# Shaping a nanobody against a MoaF-like protein

A tryptophan, set among tyrosines and phenylalanines on a stretch of β-strands, marked the binding site on the target, a bacterial MoaF-like domain-containing protein. The binder was a nanobody, numbered here sequentially along its chain. All structures and effects came from comparing computer predictions, and none was measured.

Target sequence: MTEKDRKLILDGKTIDYTYEGGWRFKVLFYNGLAAYQFLGDDGETVSNSNEDIPYNSRIIRDDLYHVVWHEKNIGDLVSLVIDTEKNRIHSAALLDYRGSKPILHFESGDIHDFSDE

Starting nanobody: QVQLQESGGGLVQPGGSLRLSCAASGRISFIIDMSWFRQAPGKEREFVATADWITGSTFYADSVQGRFTVSRDNAKNTVYLQMNSLKPEDTAVYYCAILLLRSPTPPIEYWGQGTQVTVSS

Mutations always refer to the nanobody. Each trial was built on, and compared with, the current lead, initially the starting design.

## Trial 1: S29L

S29, in CDR1, had no stable contact with the target. With leucine there, predicted binding was essentially unchanged. L29 reached target N50, but this contact apparently added little, and the mutation was not kept.

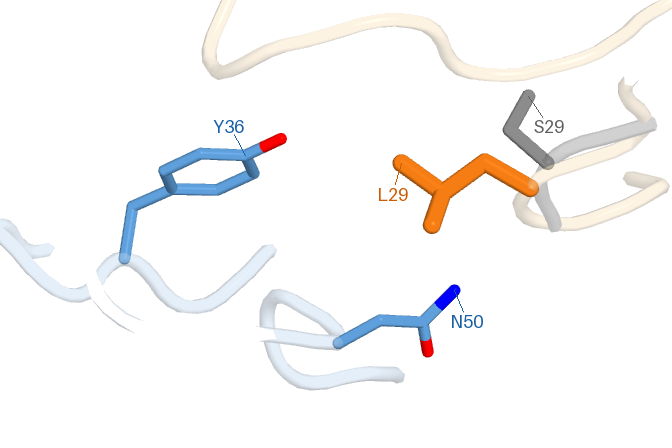
S29L near target Y36 and N50, with the old side chain gray, the new one orange and target residues blue. Only one of the repeated predictions is pictured each time, with dashes for its possible hydrogen bonds; some don't hold up in repeat predictions, and the text doesn't count them.

## Trial 2: T105D/Y110I

In CDR3, T105 lay against target L95 and H105, while Y110 hydrogen-bonded to target D96. Predicted affinity held roughly level, so neither change was kept. D105 traded packing for a hydrogen bond to target H105, and I110 lost contact. Gains and losses may have cancelled.

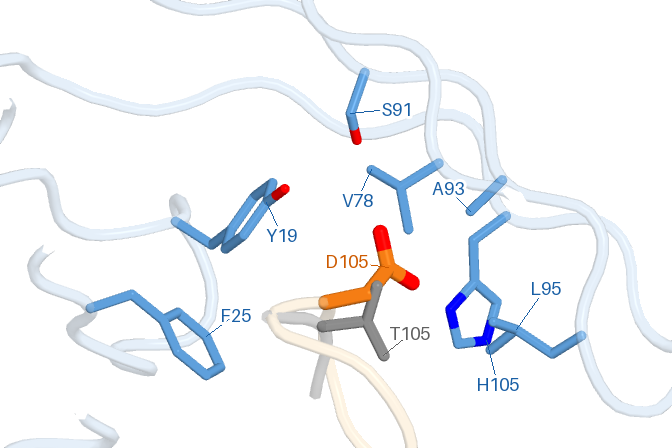
T105D among target Y19, L95 and H105.

## Trial 3: P104Y/P107M

CDR3's P104 nestled against target F25, V27, Y36 and W69, its backbone hydrogen-bonding to target Y17 and Y19. P107 rested on target W23. Predicted affinity fell sharply. The variant could not be placed reliably, perhaps because of added bulk or the loss of two loop-stiffening prolines.

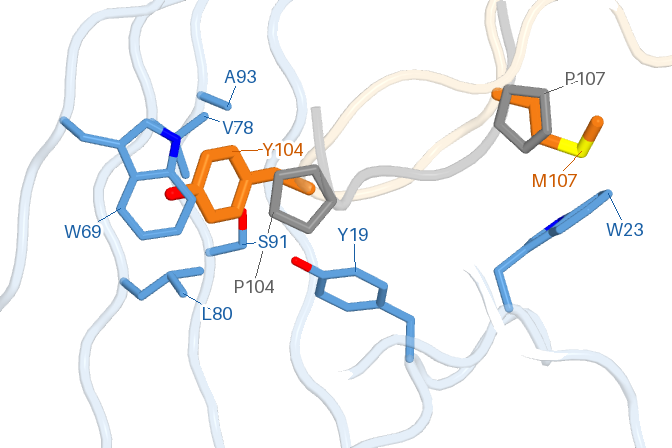
P104Y/P107M overlaid on the earlier pose, near target Y19, W23 and W69.

## Trial 4: S29L/T105Y

Leucine again replaced the unengaged S29, while tyrosine replaced the threonine touching target L95 and H105. Predicted binding improved, and this became the current lead. L29 met target Y36 and made a backbone hydrogen bond to target S47. Y105 spread across target A93, L95, H105 and E107, hydrogen-bonding to the histidine's side chain and backbone. Since S29L alone had been neutral, the broad ring probably made the difference.

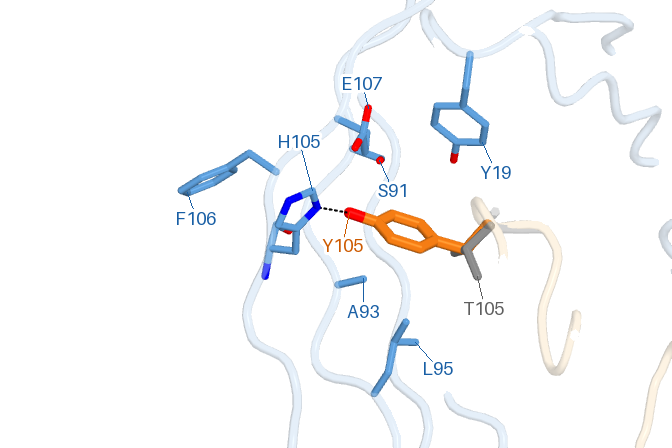
T105Y beside target A93, L95, H105 and E107.

## Trial 5: P104R

P104 now contacted target Y19, F25, Y36 and W69. Arginine there made a far poorer predicted binder. No dependable binding mode emerged, suggesting that this aromatic pocket could not house a long, charged side chain.

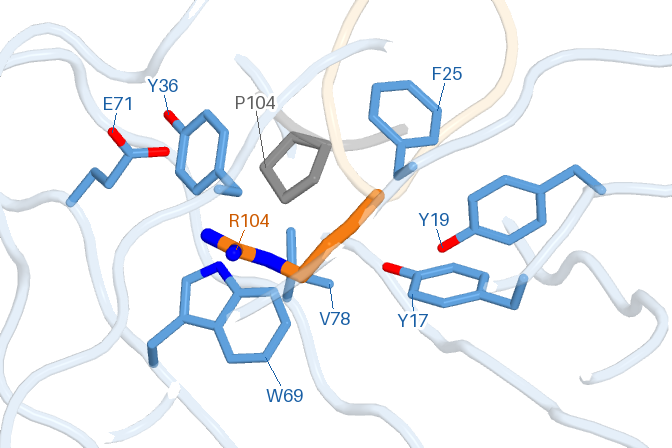
P104R overlaid on the earlier pose, among target F25, Y36 and W69.

## Trial 6: F30G/P104N

CDR1's F30 covered target F38, V46 and S47, and P104 occupied the aromatic pocket. Predicted binding was reduced. G30 lost contact, whereas N104 preserved the packing and added hydrogen bonds to target Y17 and W69. Either a more flexible CDR1 or the cost of burying an amide could have been responsible.

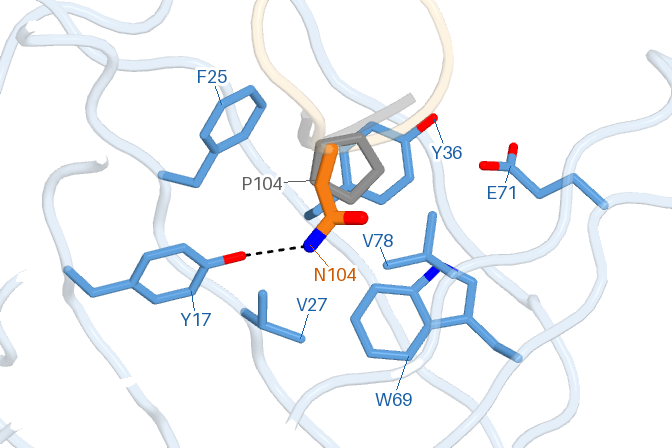
P104N with target Y17, F25, Y36 and W69.

## Trial 7: Y105K/P106Y

Y105 spanned the patch around target H105, and P106 touched target Y19, W23 and E107. Predicted affinity dropped steeply. The modelled complex was too uncertain to interpret, though losing both a packed ring and a proline plausibly disrupted the loop's fit.

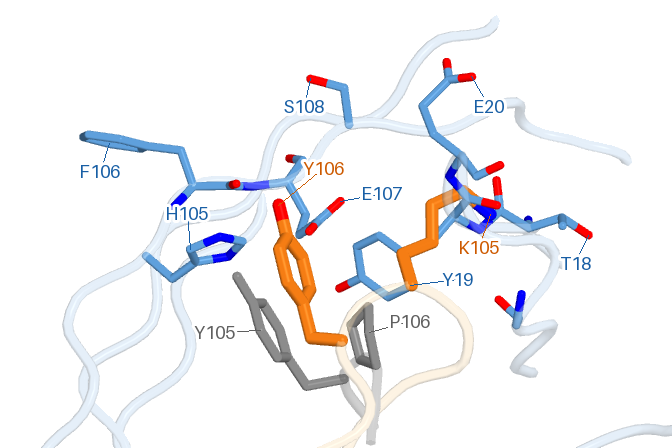
Y105K/P106Y overlaid on the earlier pose, near target Y19, W23 and H105.

## Trial 8: P104A

Alanine replaced the proline lying against target F25, Y36 and W69. Predicted affinity rose, and the variant became the current lead. A104 retained that packing and the backbone hydrogen bond to target Y19, while neighbouring S103 exchanged its hydrogen bond to target D76 for one to W69. A small, nonpolar side chain may have let the loop settle more comfortably.

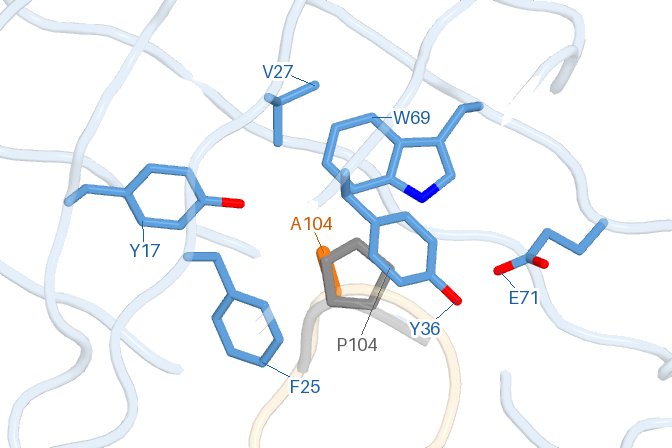
P104A facing target F25, Y36 and W69.

## Trial 9: D33A/L101I

D33 in CDR1 had no persistent target partner, and L101 in CDR3 touched target F25, F38 and N48. The pair gave a better predicted binder and was carried forward as the current lead. A33 stayed out of contact, I101 kept both phenylalanines, and L29 gained packing on target Y36 and N48 and a backbone hydrogen bond to N48. Charge removal or β-branching may have repositioned the loops, but neither was tested alone.

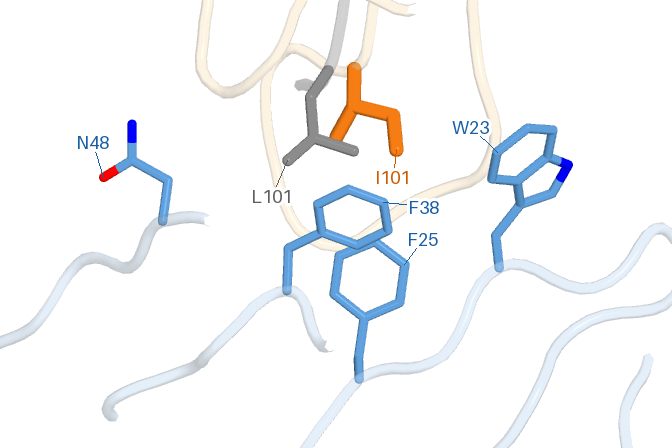
L101I beside target F25, F38 and N48.

## Trial 10: Y105F

Y105 packed against target Y19, A93, L95, H105 and E107 and hydrogen-bonded to H105. Removing its hydroxyl left predicted binding about the same, and tyrosine stayed. F105 kept most of the packing and reached target S91 without those hydrogen bonds, implying that the ring mattered more.

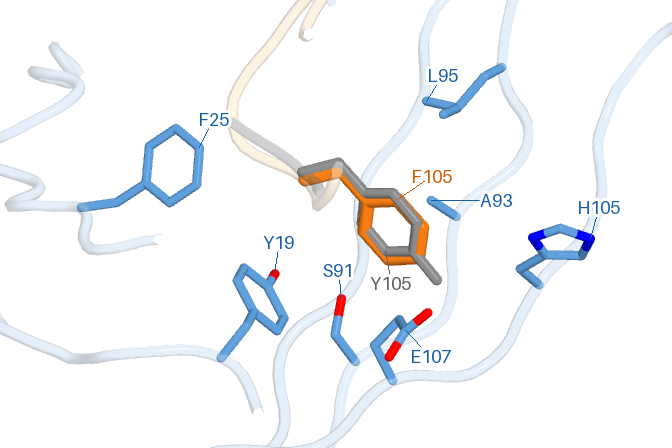
Y105F among target S91, A93, L95 and H105.

## Trial 11: P107V

P107's only partner was target W23. With valine, predicted binding was greatly reduced. V107 still touched the tryptophan, although L29 lost its contacts with target Y36 and N48. The local contact could not explain the drop; proline's constraint on the backbone possibly did.

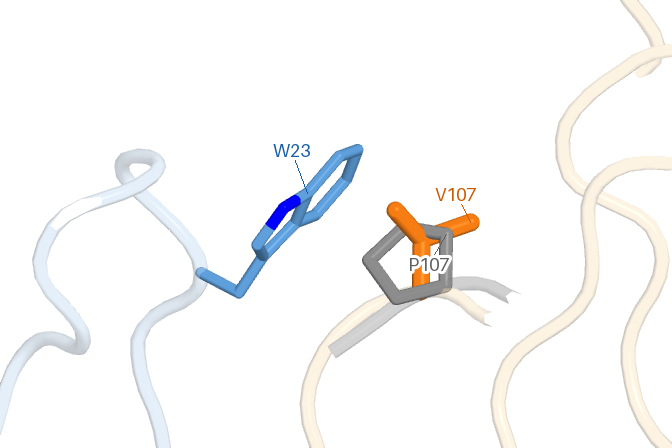
P107V against target W23.

## Trial 12: A104D/I108Y

A104 sat against target F25 and Y36, and CDR3's I108 against target L95 and I103. The double mutant was a much poorer predicted binder. Its placement was uncertain, but a charge among aromatic rings or a bulky tyrosine on the aliphatic patch could each have been costly.

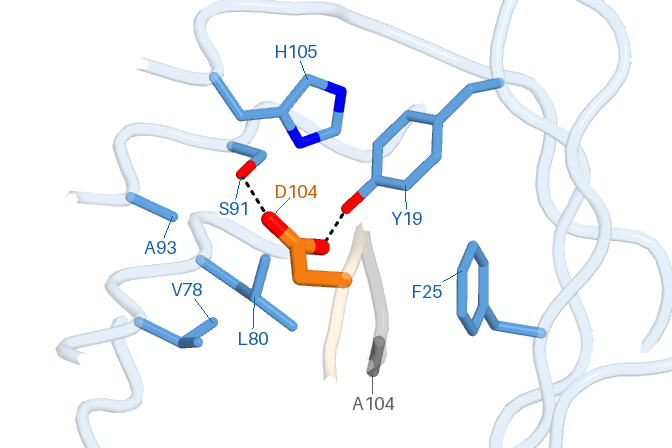
A104D near target Y19, F25 and H105.

## Trial 13: F30N/I108M

F30 lay on target F38 and S47, and I108 on target L95 and I103. Predicted affinity fell. N30 swapped packing for a hydrogen bond to target S47, while M108 kept both partners. Methionine's flexibility may have carried a penalty, though the two effects could not be separated.

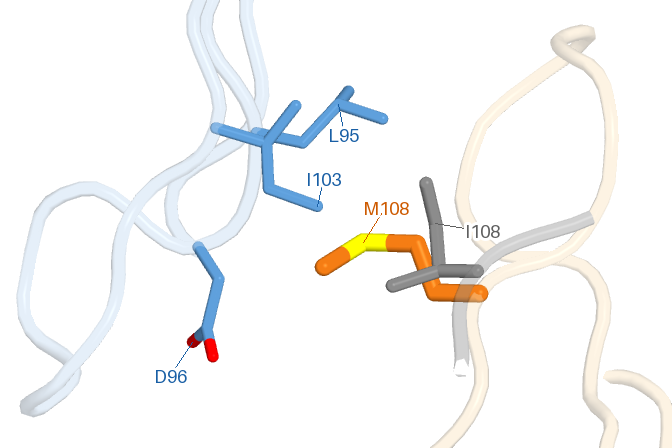
I108M beside target L95, D96 and I103.

## Trial 14: F30M/A104K

Methionine replaced the ring on target F38 and S47, and lysine replaced the alanine on target F25 and Y36. Predicted binding was severely reduced. No convincing complex formed in the model. Lysine may have clashed much as arginine seemed to, although F30M could have contributed.

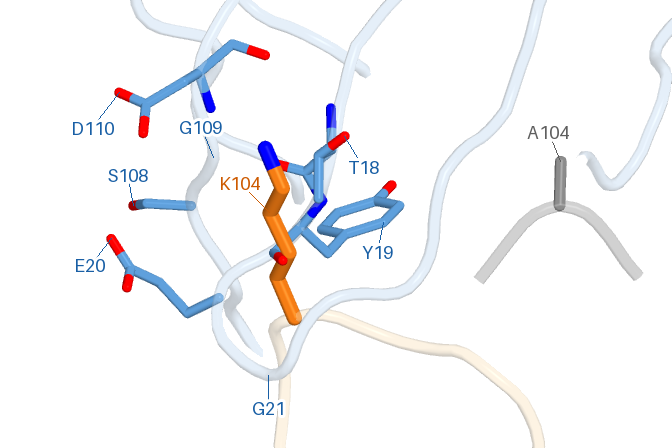
A104K overlaid on the earlier pose, near target Y19, E20 and G21.

## Trial 15: A104K/Y105D

Opposite charges replaced A104, beside target F25 and Y36, and Y105, on the patch around target H105. Predicted affinity fell heavily. The model found no reliable arrangement, consistent with the expense of stripping water from charged groups at two packed positions.

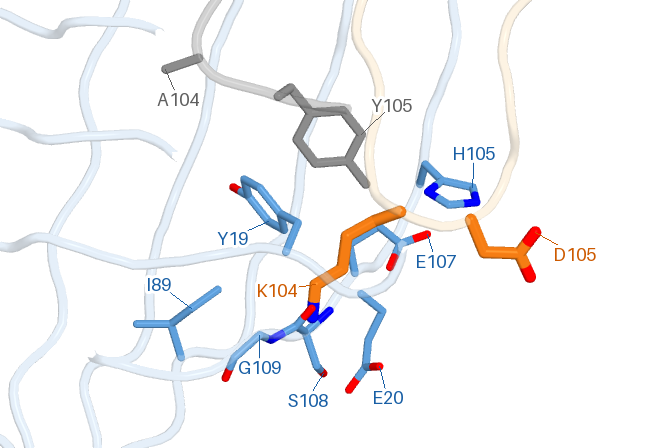
A104K/Y105D overlaid on the earlier pose, near target Y19, H105 and E107.

## Trial 16: P107L

Leucine took the place of the proline resting on target W23. The result was a far poorer predicted binder. L107 held no lasting contact, and L29 again lost target Y36 and N48. As with valine, hydrophobicity apparently could not substitute for proline's shape.

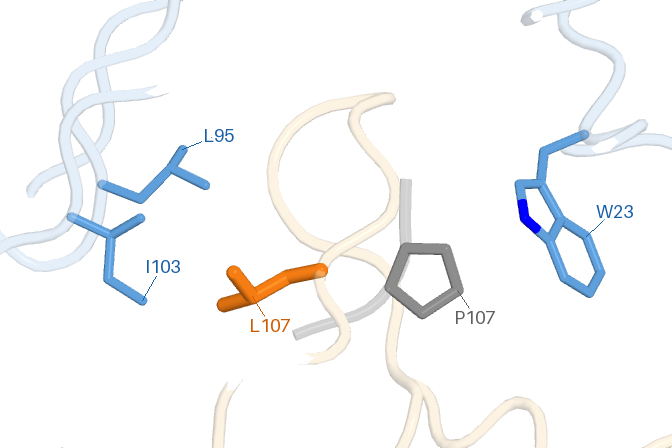
P107L near target W23, L95 and I103.

## Trial 17: L29I/Y110H

L29 packed against target Y36, N48 and S49, with a backbone hydrogen bond to N48, while Y110 hydrogen-bonded to target D96. Predicted binding was reduced. I29 made only a backbone hydrogen bond to target S47, and H110 merely grazed D96. Either loss might have accounted for the decline.

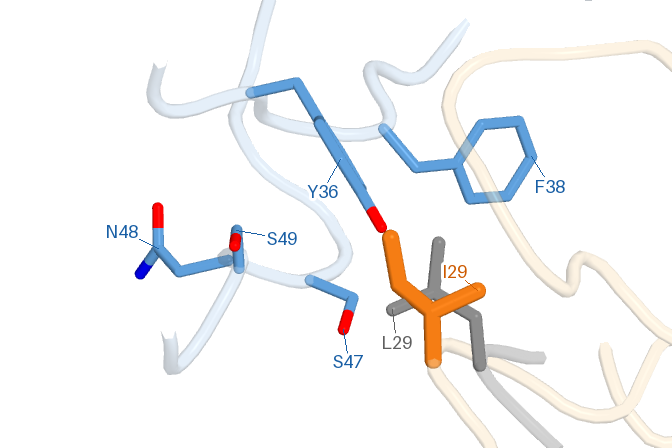
L29I beside target Y36, S47, N48 and S49.

## Trial 18: F30S

Serine replaced the phenylalanine covering target F38 and S47. Predicted affinity scarcely moved, and the current lead stood. S30 still touched target F38 and hydrogen-bonded to target N48, suggesting that a ring was dispensable here.

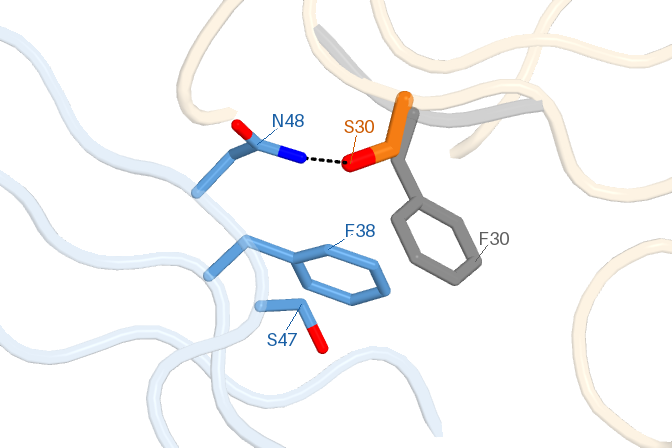
F30S with target F38, S47 and N48.

## The resulting design

The best design was that of trial 9, carrying S29L/D33A/L101I/P104A/T105Y. It was a far better predicted binder than the start, with a confidently modelled interface.

Final nanobody: QVQLQESGGGLVQPGGSLRLSCAASGRILFIIAMSWFRQAPGKEREFVATADWITGSTFYADSVQGRFTVSRDNAKNTVYLQMNSLKPEDTAVYYCAILLIRSAYPPIEYWGQGTQVTVSS

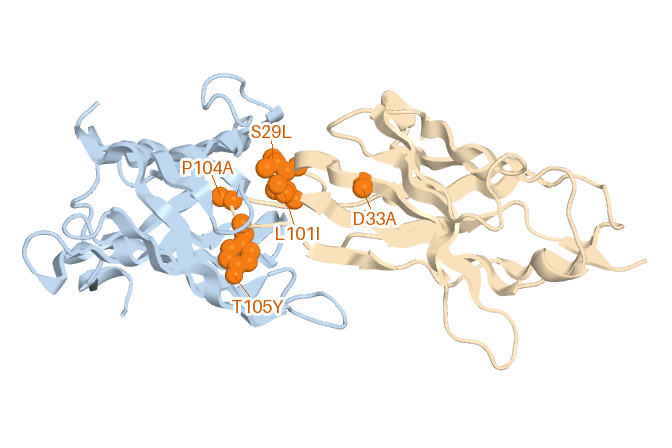
The final complex, with the target pale blue, the nanobody pale orange and its changed side chains as orange spheres.

## What the target wanted

The predictions favored an interface carried mainly by CDR3. Binder position 104 suited a small, nonpolar residue against target F25 and Y36, and position 105 an aromatic ring, tyrosine or phenylalanine, across target A93, L95 and H105. Position 107 called for proline on target W23.

Around this core, the favored design placed I101 on target F25 and F38, I108 on target L95 and I103, and L29 on target Y36 and N48, although their separate contributions remained uncertain. Binder R102 formed salt bridges with target D76 and D96, and binder P106 touched target Y19 and W23, but neither was varied alone. Binder position 30 tolerated serine.

The predictions argued against bulky or charged side chains at binder position 104, and against replacing binder P107, even with another hydrophobic residue.